Mutating an antibody Fv against a DUF7344 domain protein

The target is a DUF7344 domain-containing protein from Natronomonas salina: MARVDYLDEILHALADQQRRYALYYLQEADDEVDVESLVRQVDAWTTGKPVADLTDDELQPLLVEFRHNHLEALREAGCIEYDERSGVVRYRDPPRILEAVLNVLAPIEHPERN

The starting binder is this antibody Fv: VH: QVQLVQSGAEVKKPGASVKVSCKASGYTSKNKYISWVRQAPGQGIEWMGWIDLEDGESNYAQKVQGRVTMTTDRSTSTAYMDLRSLRSDDTAVYYCARMRMVDYIGTLGQLSLSVWGQGTTVTVSS VL: DVVMTQSPLSLPVTLGQPASISCRSSQSLVDSFGFNNLNWFQQRPGQSPRRLIYKAAVLASGVPDRFSGSGSGTDFTLKISRVEAEDVGFYYCMQGVQFPLTFGGGTKVEIK

Backbone model:
Amino acid sequence: MARVDYLDEILHALADQQRRYALYYLQEADDEVDVESLVRQVDAWTTGKPVADLTDDELQPLLVEFRHNHLEALREAGCIEYDERSGVVRYRDPPRILEAVLNVLAPIEHPERN
Amino acid sequence: QVQLVQSGAEVKKPGASVKVSCKASGYTSKNKYISWVRQAPGQGIEWMGWIDLEDGESNYAQKVQGRVTMTTDRSTSTAYMDLRSLRSDDTAVYYCARMRMVDYIGTLGQLSLSVWGQGTTVTVSS
Amino acid sequence: DVVMTQSPLSLPVTLGQPASISCRSSQSLVDSFGFNNLNWFQQRPGQSPRRLIYKAAVLASGVPDRFSGSGSGTDFTLKISRVEAEDVGFYYCMQGVQFPLTFGGGTKVEIK
């Protein structure tokens, strides 16, 4: 059987908690999102701290890591577009398989779940 | 960015009908639902119903059931709200908004109104 | 129908000072998956509403972090840590658990 490389990229994107958190935020925003808001919320969910606790100086290395690692993986999975000039992320026409997995996982792991 | 652009203000007499349009433009998400709400002068916000932009399925609030029809035009990404038998207490600003609706294993939840149109003033006066 | 009750109805504030708005629901807004389905909207004078907060505590993109939401079950709070002139307007909570969607009566925030 031929291997489906498209599926491997989707599974790679989903294999990281911060990328799944980013995808939850993007789904829920239902509009384009600035990358700073995205990274601040993902960090808040990861650390359990309020969004307001993250200083601008603390944000910068997180933005660099997110741009170079996570946004690239999400783009390769076909679920986002990223405009570097405006710093805007768009959640556009994600693969159905990716959304199906997120919808199963969110009730289990979403950080706003009690 | 998603924008919802509504049709212009309307002045109507009691007993007439009004049809308000709501066109989605710009970047669009996968969320395909539009809610309609209204806000009478000096009053709170009242939900009127929703429509699925893809298949035209709709649900109406009980207060307006029988007087409202919501339709879509998929070719122009436009939703319509037609309110009939107008009364003076239908005077309000009418808004469309994108509705996010999540179905976790057959359970509806997490309803939200993420992006709002600019509003359409409808005045019903005798 | 789920009844949403906001207080206060009018909230005069001093620039730079905190503000707090309460919203209470007639039934729990927690779904079977543990999410609090409460939304907060801001309506500036002469403008349409915009979403500030969803899931009780999640800040919408582009909303300043001086806004925060808290609470669970039936009792929810919107806070502005330091009120700015642009924060003048009406604020509404909305439950997102069932149809019909229902809103609180609104809170008018104004600079005194």

HC and LC mark the binder's heavy and light chains, each numbered sequentially. The target site includes a helix end and acidic loop from Y25 to D34, nearby Q41 and W45, and the C-terminal stretch from N103 to N114. All structures and binding effects here are computed, not measured.

The first step combines Y to V at HC position 104 with L to F at LC position 59. The tyrosine rests on target A106 and P107, and the leucine backbone hydrogen-bonds to target Y25. The pair is predicted to bind far worse and is dropped. No reliable binding pose emerges. Losing the ring may matter, but either mutation could be responsible.

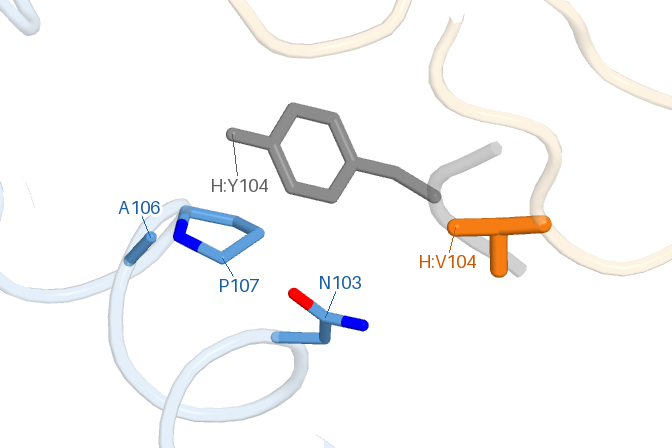
HC Y104V laid onto the earlier pose near target N103, A106 and P107, with the old side chain gray, the new one orange and the target blue. Throughout, dashed lines are the polar contacts of just the one model drawn; the text goes by what most predictions agree on, which may be fewer bonds.

Next is L to V at LC position 29, a CDR-L1 residue with no consistent target contact. This is predicted to bind better and becomes the best design so far. Valine makes no steady contact either, so any benefit is probably indirect, perhaps through loop shape.

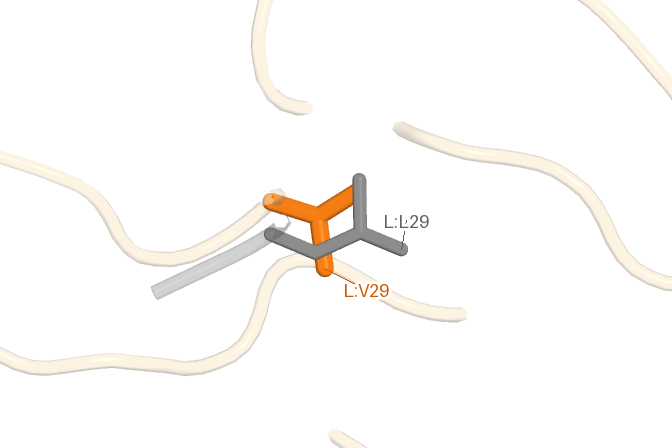
LC L29V, with no target residue near enough to draw.

Step 3 is Q to E at HC position 110 in CDR-H3, where glutamine has no lasting contact. The variant is expected to be a stronger binder and is kept. The glutamate sits near target E28. Like charges normally repel, so the contacts don't explain the gain.

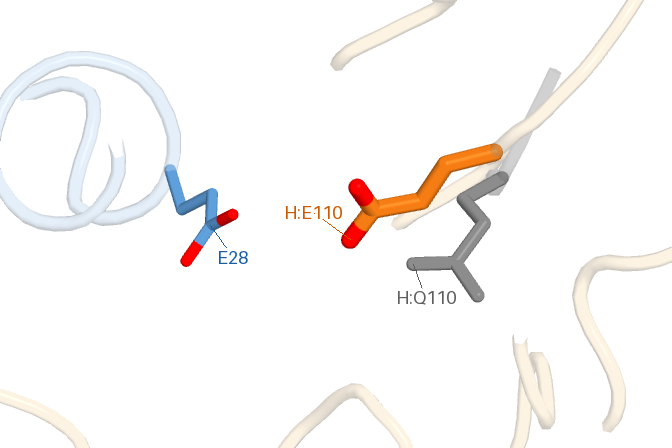
HC Q110E beside target E28.

In the LC framework comes Y to L at position 54, replacing a tyrosine that lies against target E28 and hydrogen-bonds to it. Binding is predicted to be better, so this carries forward. Leucine still touches E28 without the hydrogen bond, and HC R100 gains contact with target D30. The smaller side chain may let the acidic loop settle more comfortably.

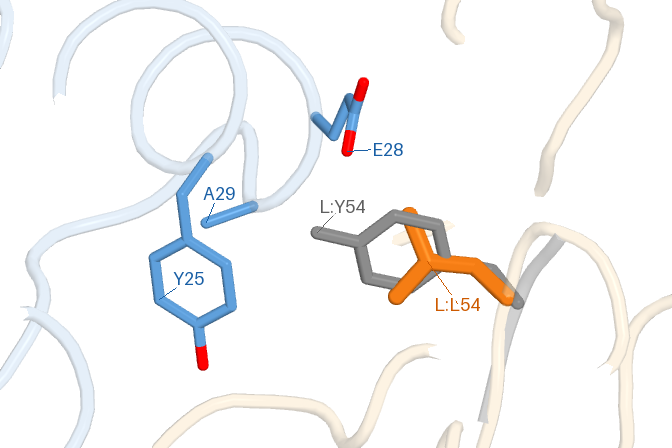
LC Y54L with target Y25, E28 and A29.

Step 5 tries S to R at HC position 114, whose serine touches and hydrogen-bonds to target D30. It is predicted to bind worse and is discarded. Arginine reaches target E28 and the backbone of Q27 and A29, while HC R98 trades its salt bridge with target D30 for one with D31. HC V2 also loses its backbone bond to D31. The extra positive charge apparently doesn't repay disturbing the network around D30.

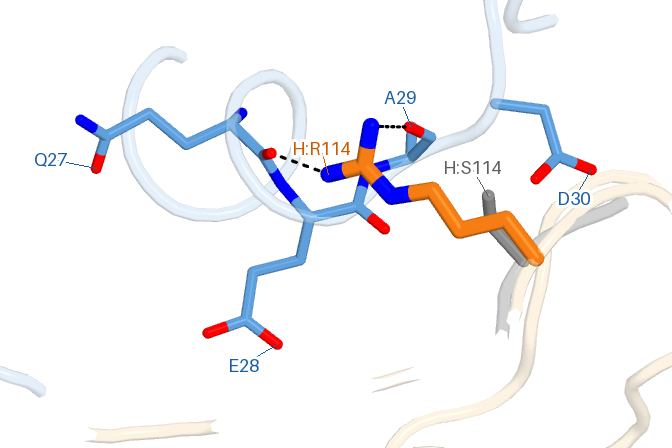
HC S114R with target Q27, E28, A29 and D30.

Step 6 pairs G to V at LC position 34 with F to H at LC position 35. The glycine makes a backbone hydrogen bond with target N114, and the phenylalanine nestles against target A106, P107, H110, E112 and R113. The expected result is a much weaker binder, which is dropped. The model finds no dependable pose. Valine could strain the loop, or histidine could be too polar, and this pair can't separate the two.

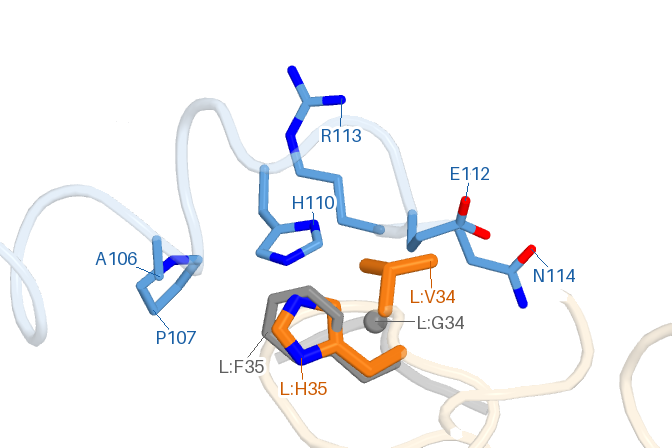
LC G34V and F35H laid onto the earlier pose near target A106, P107, H110, E112, R113 and N114.

Then comes D to F at HC position 103, where aspartate only grazes target N103. Predicted binding is about the same, and aspartate stays. The ring finds no steady partner, so its hydrophobic surface probably goes unused, and LC F35 loses contact with target P107.

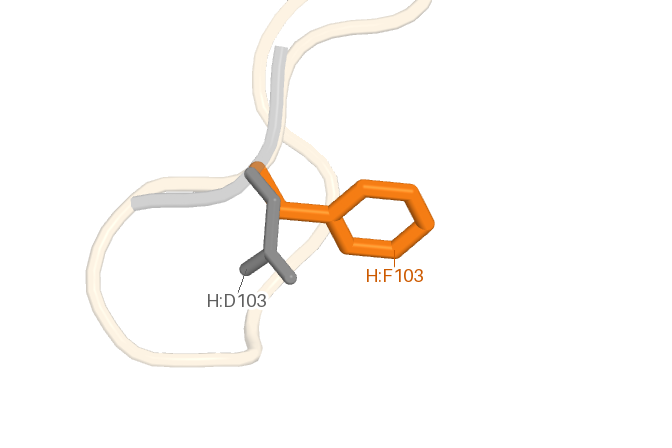
HC D103F, with no target residue within drawing range.

Step 8 is F to H at LC position 33, whose ring leans on target P107. The prediction is essentially unchanged, so phenylalanine remains. Histidine keeps the contact, suggesting that either flat ring can cover this proline.

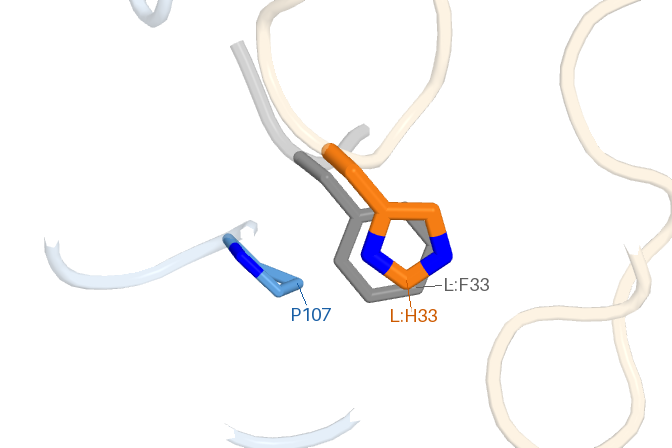
LC F33H against target P107.

Step 9 combines G to D at LC position 34 with S to N at LC position 61. The glycine bonds to the target N114 backbone. The serine touches target V33, bonds through its backbone to target Y25, and bonds to both the backbone and side chain of target D34. Together they are predicted to bind far worse, and neither is kept. Aspartate retains the N114 bond and adds contact there, but asparagine loses the bond to the D34 side chain, and LC G62 loses its bond to target S37. Those losses are plausible causes, though neither mutation is isolated.

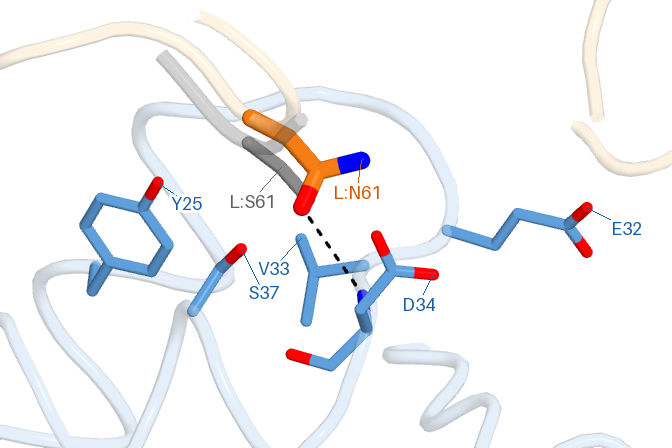
LC S61N with target Y25, E32, V33, D34 and S37.

Step 10 makes N to V at HC position 31, which brushes target D30, and L to Y at LC position 54, which touches target E28. A much weaker binder is expected, and both are dropped. Valine has no steady contact, while tyrosine regains its E28 hydrogen bond. Undoing step 4 probably contributes, and removing a polar group beside D30 may add to the cost.

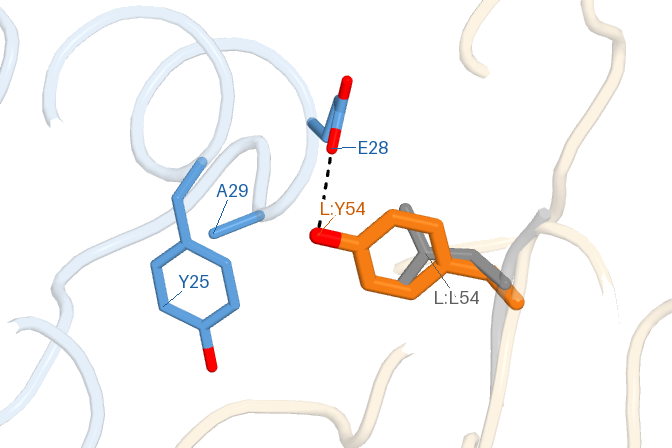
LC L54Y with target Y25, E28 and A29.

Step 11 is S to H at LC position 61 alone, replacing the serine that engages target Y25, V33 and D34. This is predicted to bind far worse, so serine stays. Histidine still touches V33 and bonds to the D34 side chain, but the bonds to Y25 and the D34 backbone disappear. HC T28 gains target R92, while LC R51 loses its bond to the target A29 backbone. Neither larger residue reproduces all of serine's bonds, which suggests a tight fit.

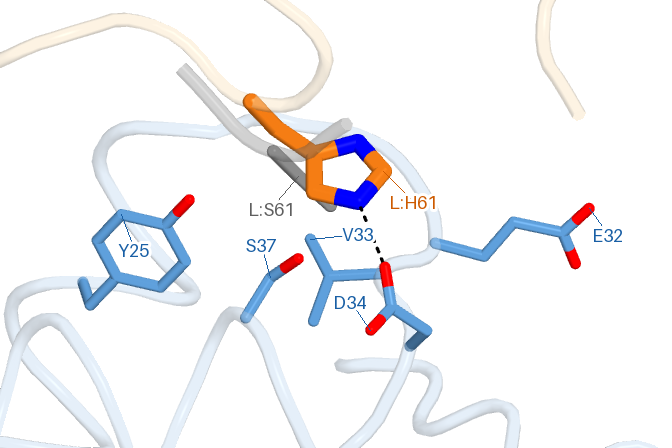
LC S61H with target Y25, E32, V33, D34 and S37.

Next is R to G at HC position 100. This arginine bonds to the target Q27 backbone and lies along Q27, E28 and D30. The variant is expected to be a far weaker binder and is set aside. Glycine holds no steady contact, the pose shifts, and HC V2 loses its bond to target D31. The long, positive side chain likely anchors CDR-H3 on the acidic loop.

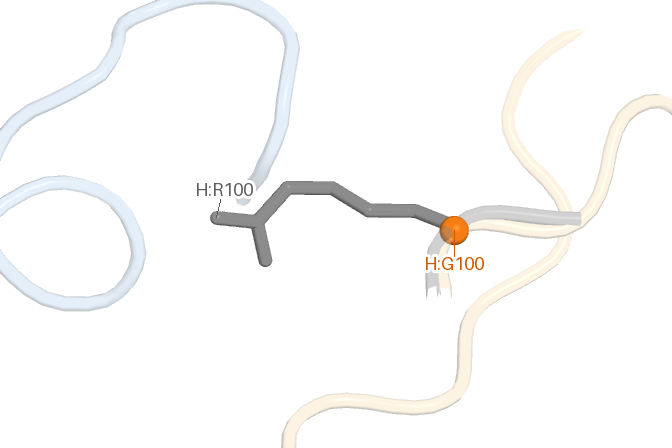
HC R100G with the old binder laid onto the new pose, and no target residue close enough to draw.

Step 13 tries E to Y at HC position 110, the glutamate near target E28. Binding is predicted to be worse, so glutamate remains. Tyrosine touches E28 and HC I105 gains target V104, but LC K55 loses target H110 and E112, and HC V2 loses its D31 bond. Since glutamate outperforms both neutral residues tried, its effect on its neighbors may outweigh the repulsion.

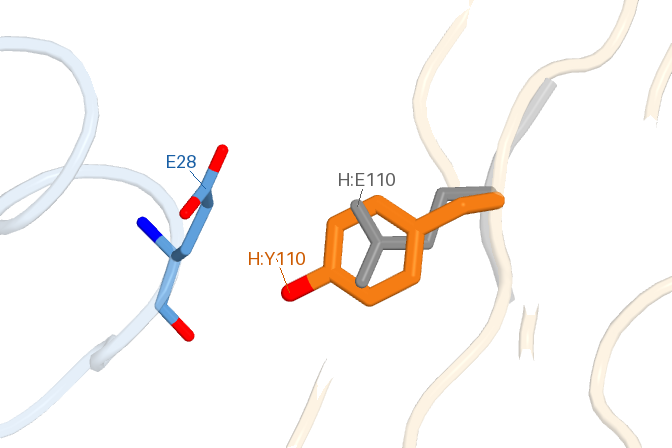
HC E110Y beside target E28.

In CDR-L2 comes V to R at LC position 58, where valine tucks against target Y25, Q41, W45 and E112. It is predicted to bind much worse and is not kept. Arginine forms salt bridges with target E28 and E112, but the pose moves. HC K30 finds new contacts, while HC Q1 loses target E32 and HC R98 loses its D30 salt bridge. This partly aromatic pocket seems to suit a compact hydrophobic residue.

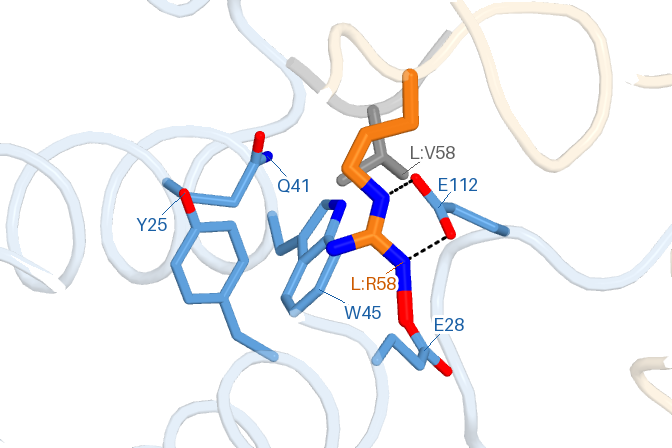
LC V58R with target Y25, E28, Q41, W45 and E112.

Step 15 is R to Y at HC position 98, which touches target D30 and forms a salt bridge with it. A far weaker binder is expected, and arginine stays. Tyrosine only skims D30, so the lost charge pairing is the likely cause.

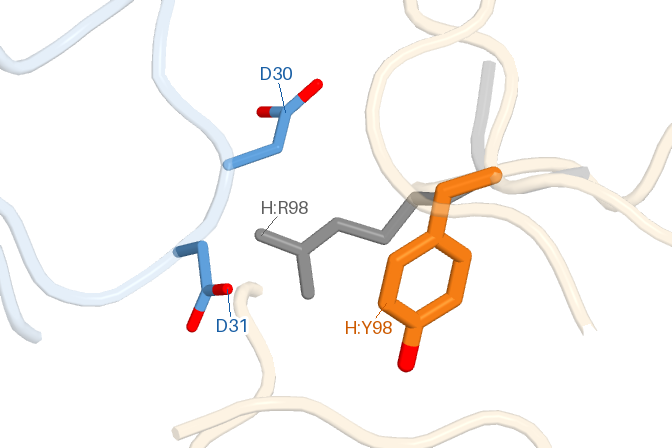
HC R98Y with target D30 and D31.

Step 16 combines I to Y at HC position 105, in marginal contact with target V104, and L to I at HC position 113, which has no steady contact. The pair is predicted to bind better and becomes the best design so far. Both contact patterns stay the same, leaving the gain unexplained and neither mutation individually credited.

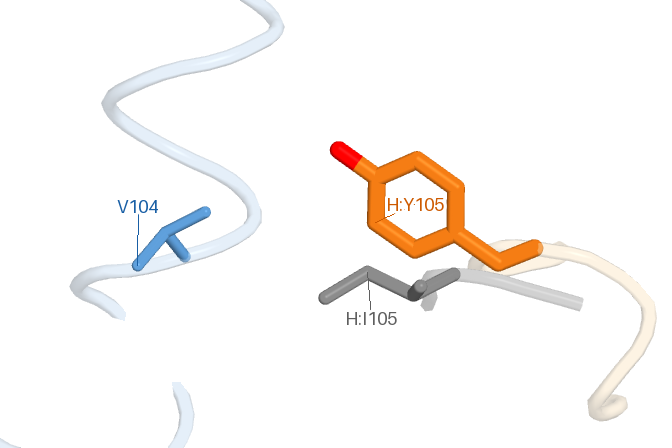
HC I105Y near target V104.

On this new background, step 17 repeats R to Y at HC position 98, still salt-bridged to target D30. It is predicted to bind worse and is dropped. Tyrosine again hardly reaches D30, and a new contact between HC Y27 and target R92 evidently doesn't compensate.

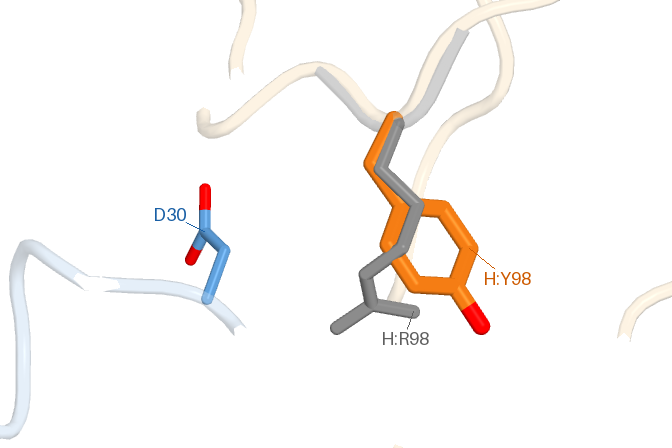
HC R98Y beside target D30.

The overall best is the step 16 design, carrying LC L29V and Y54L with HC I105Y, Q110E and L113I. It is predicted to bind far better than the start, with a confidently modelled interface.

Its sequence is: VH: QVQLVQSGAEVKKPGASVKVSCKASGYTSKNKYISWVRQAPGQGIEWMGWIDLEDGESNYAQKVQGRVTMTTDRSTSTAYMDLRSLRSDDTAVYYCARMRMVDYYGTLGELSISVWGQGTTVTVSS VL: DVVMTQSPLSLPVTLGQPASISCRSSQSVVDSFGFNNLNWFQQRPGQSPRRLILKAAVLASGVPDRFSGSGSGTDFTLKISRVEAEDVGFYYCMQGVQFPLTFGGGTKVEIK

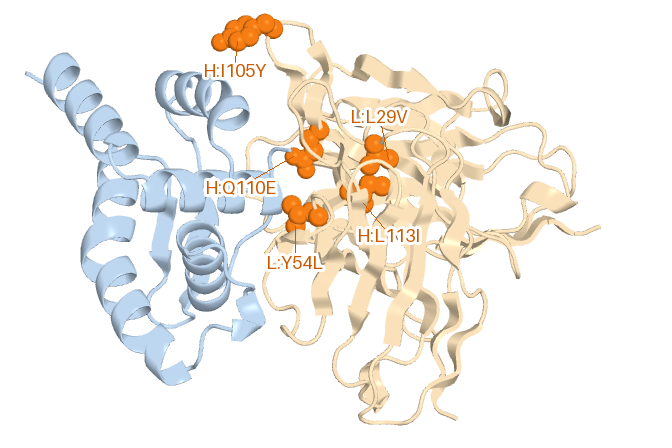
The final complex, with the target pale blue, the binder pale orange and the side chains that differ from the start as orange spheres.

Against this target, the predictions favor arginines at HC 98 and 100 and a small serine at HC 114 to hold the acidic loop around target D30. On the LC, they favor leucine over tyrosine at 54, compact valine at 58 against target Y25 and W45, and serine at 61 beside target D34. Target P107 accepts either ring tried at LC 33. LC G34, LC F35 and HC Y104 are sensible to retain by the target's C-terminal stretch, though they were only changed in paired mutations. Valine at LC 29, glutamate at HC 110, and the combination of HC Y105 and I113 are favored for reasons the contacts don't reveal. The predictions argue against bulk at LC 61 and against adding arginine at HC 114 or LC 58 just because the site is acidic, since the new bonds there come at the expense of existing ones.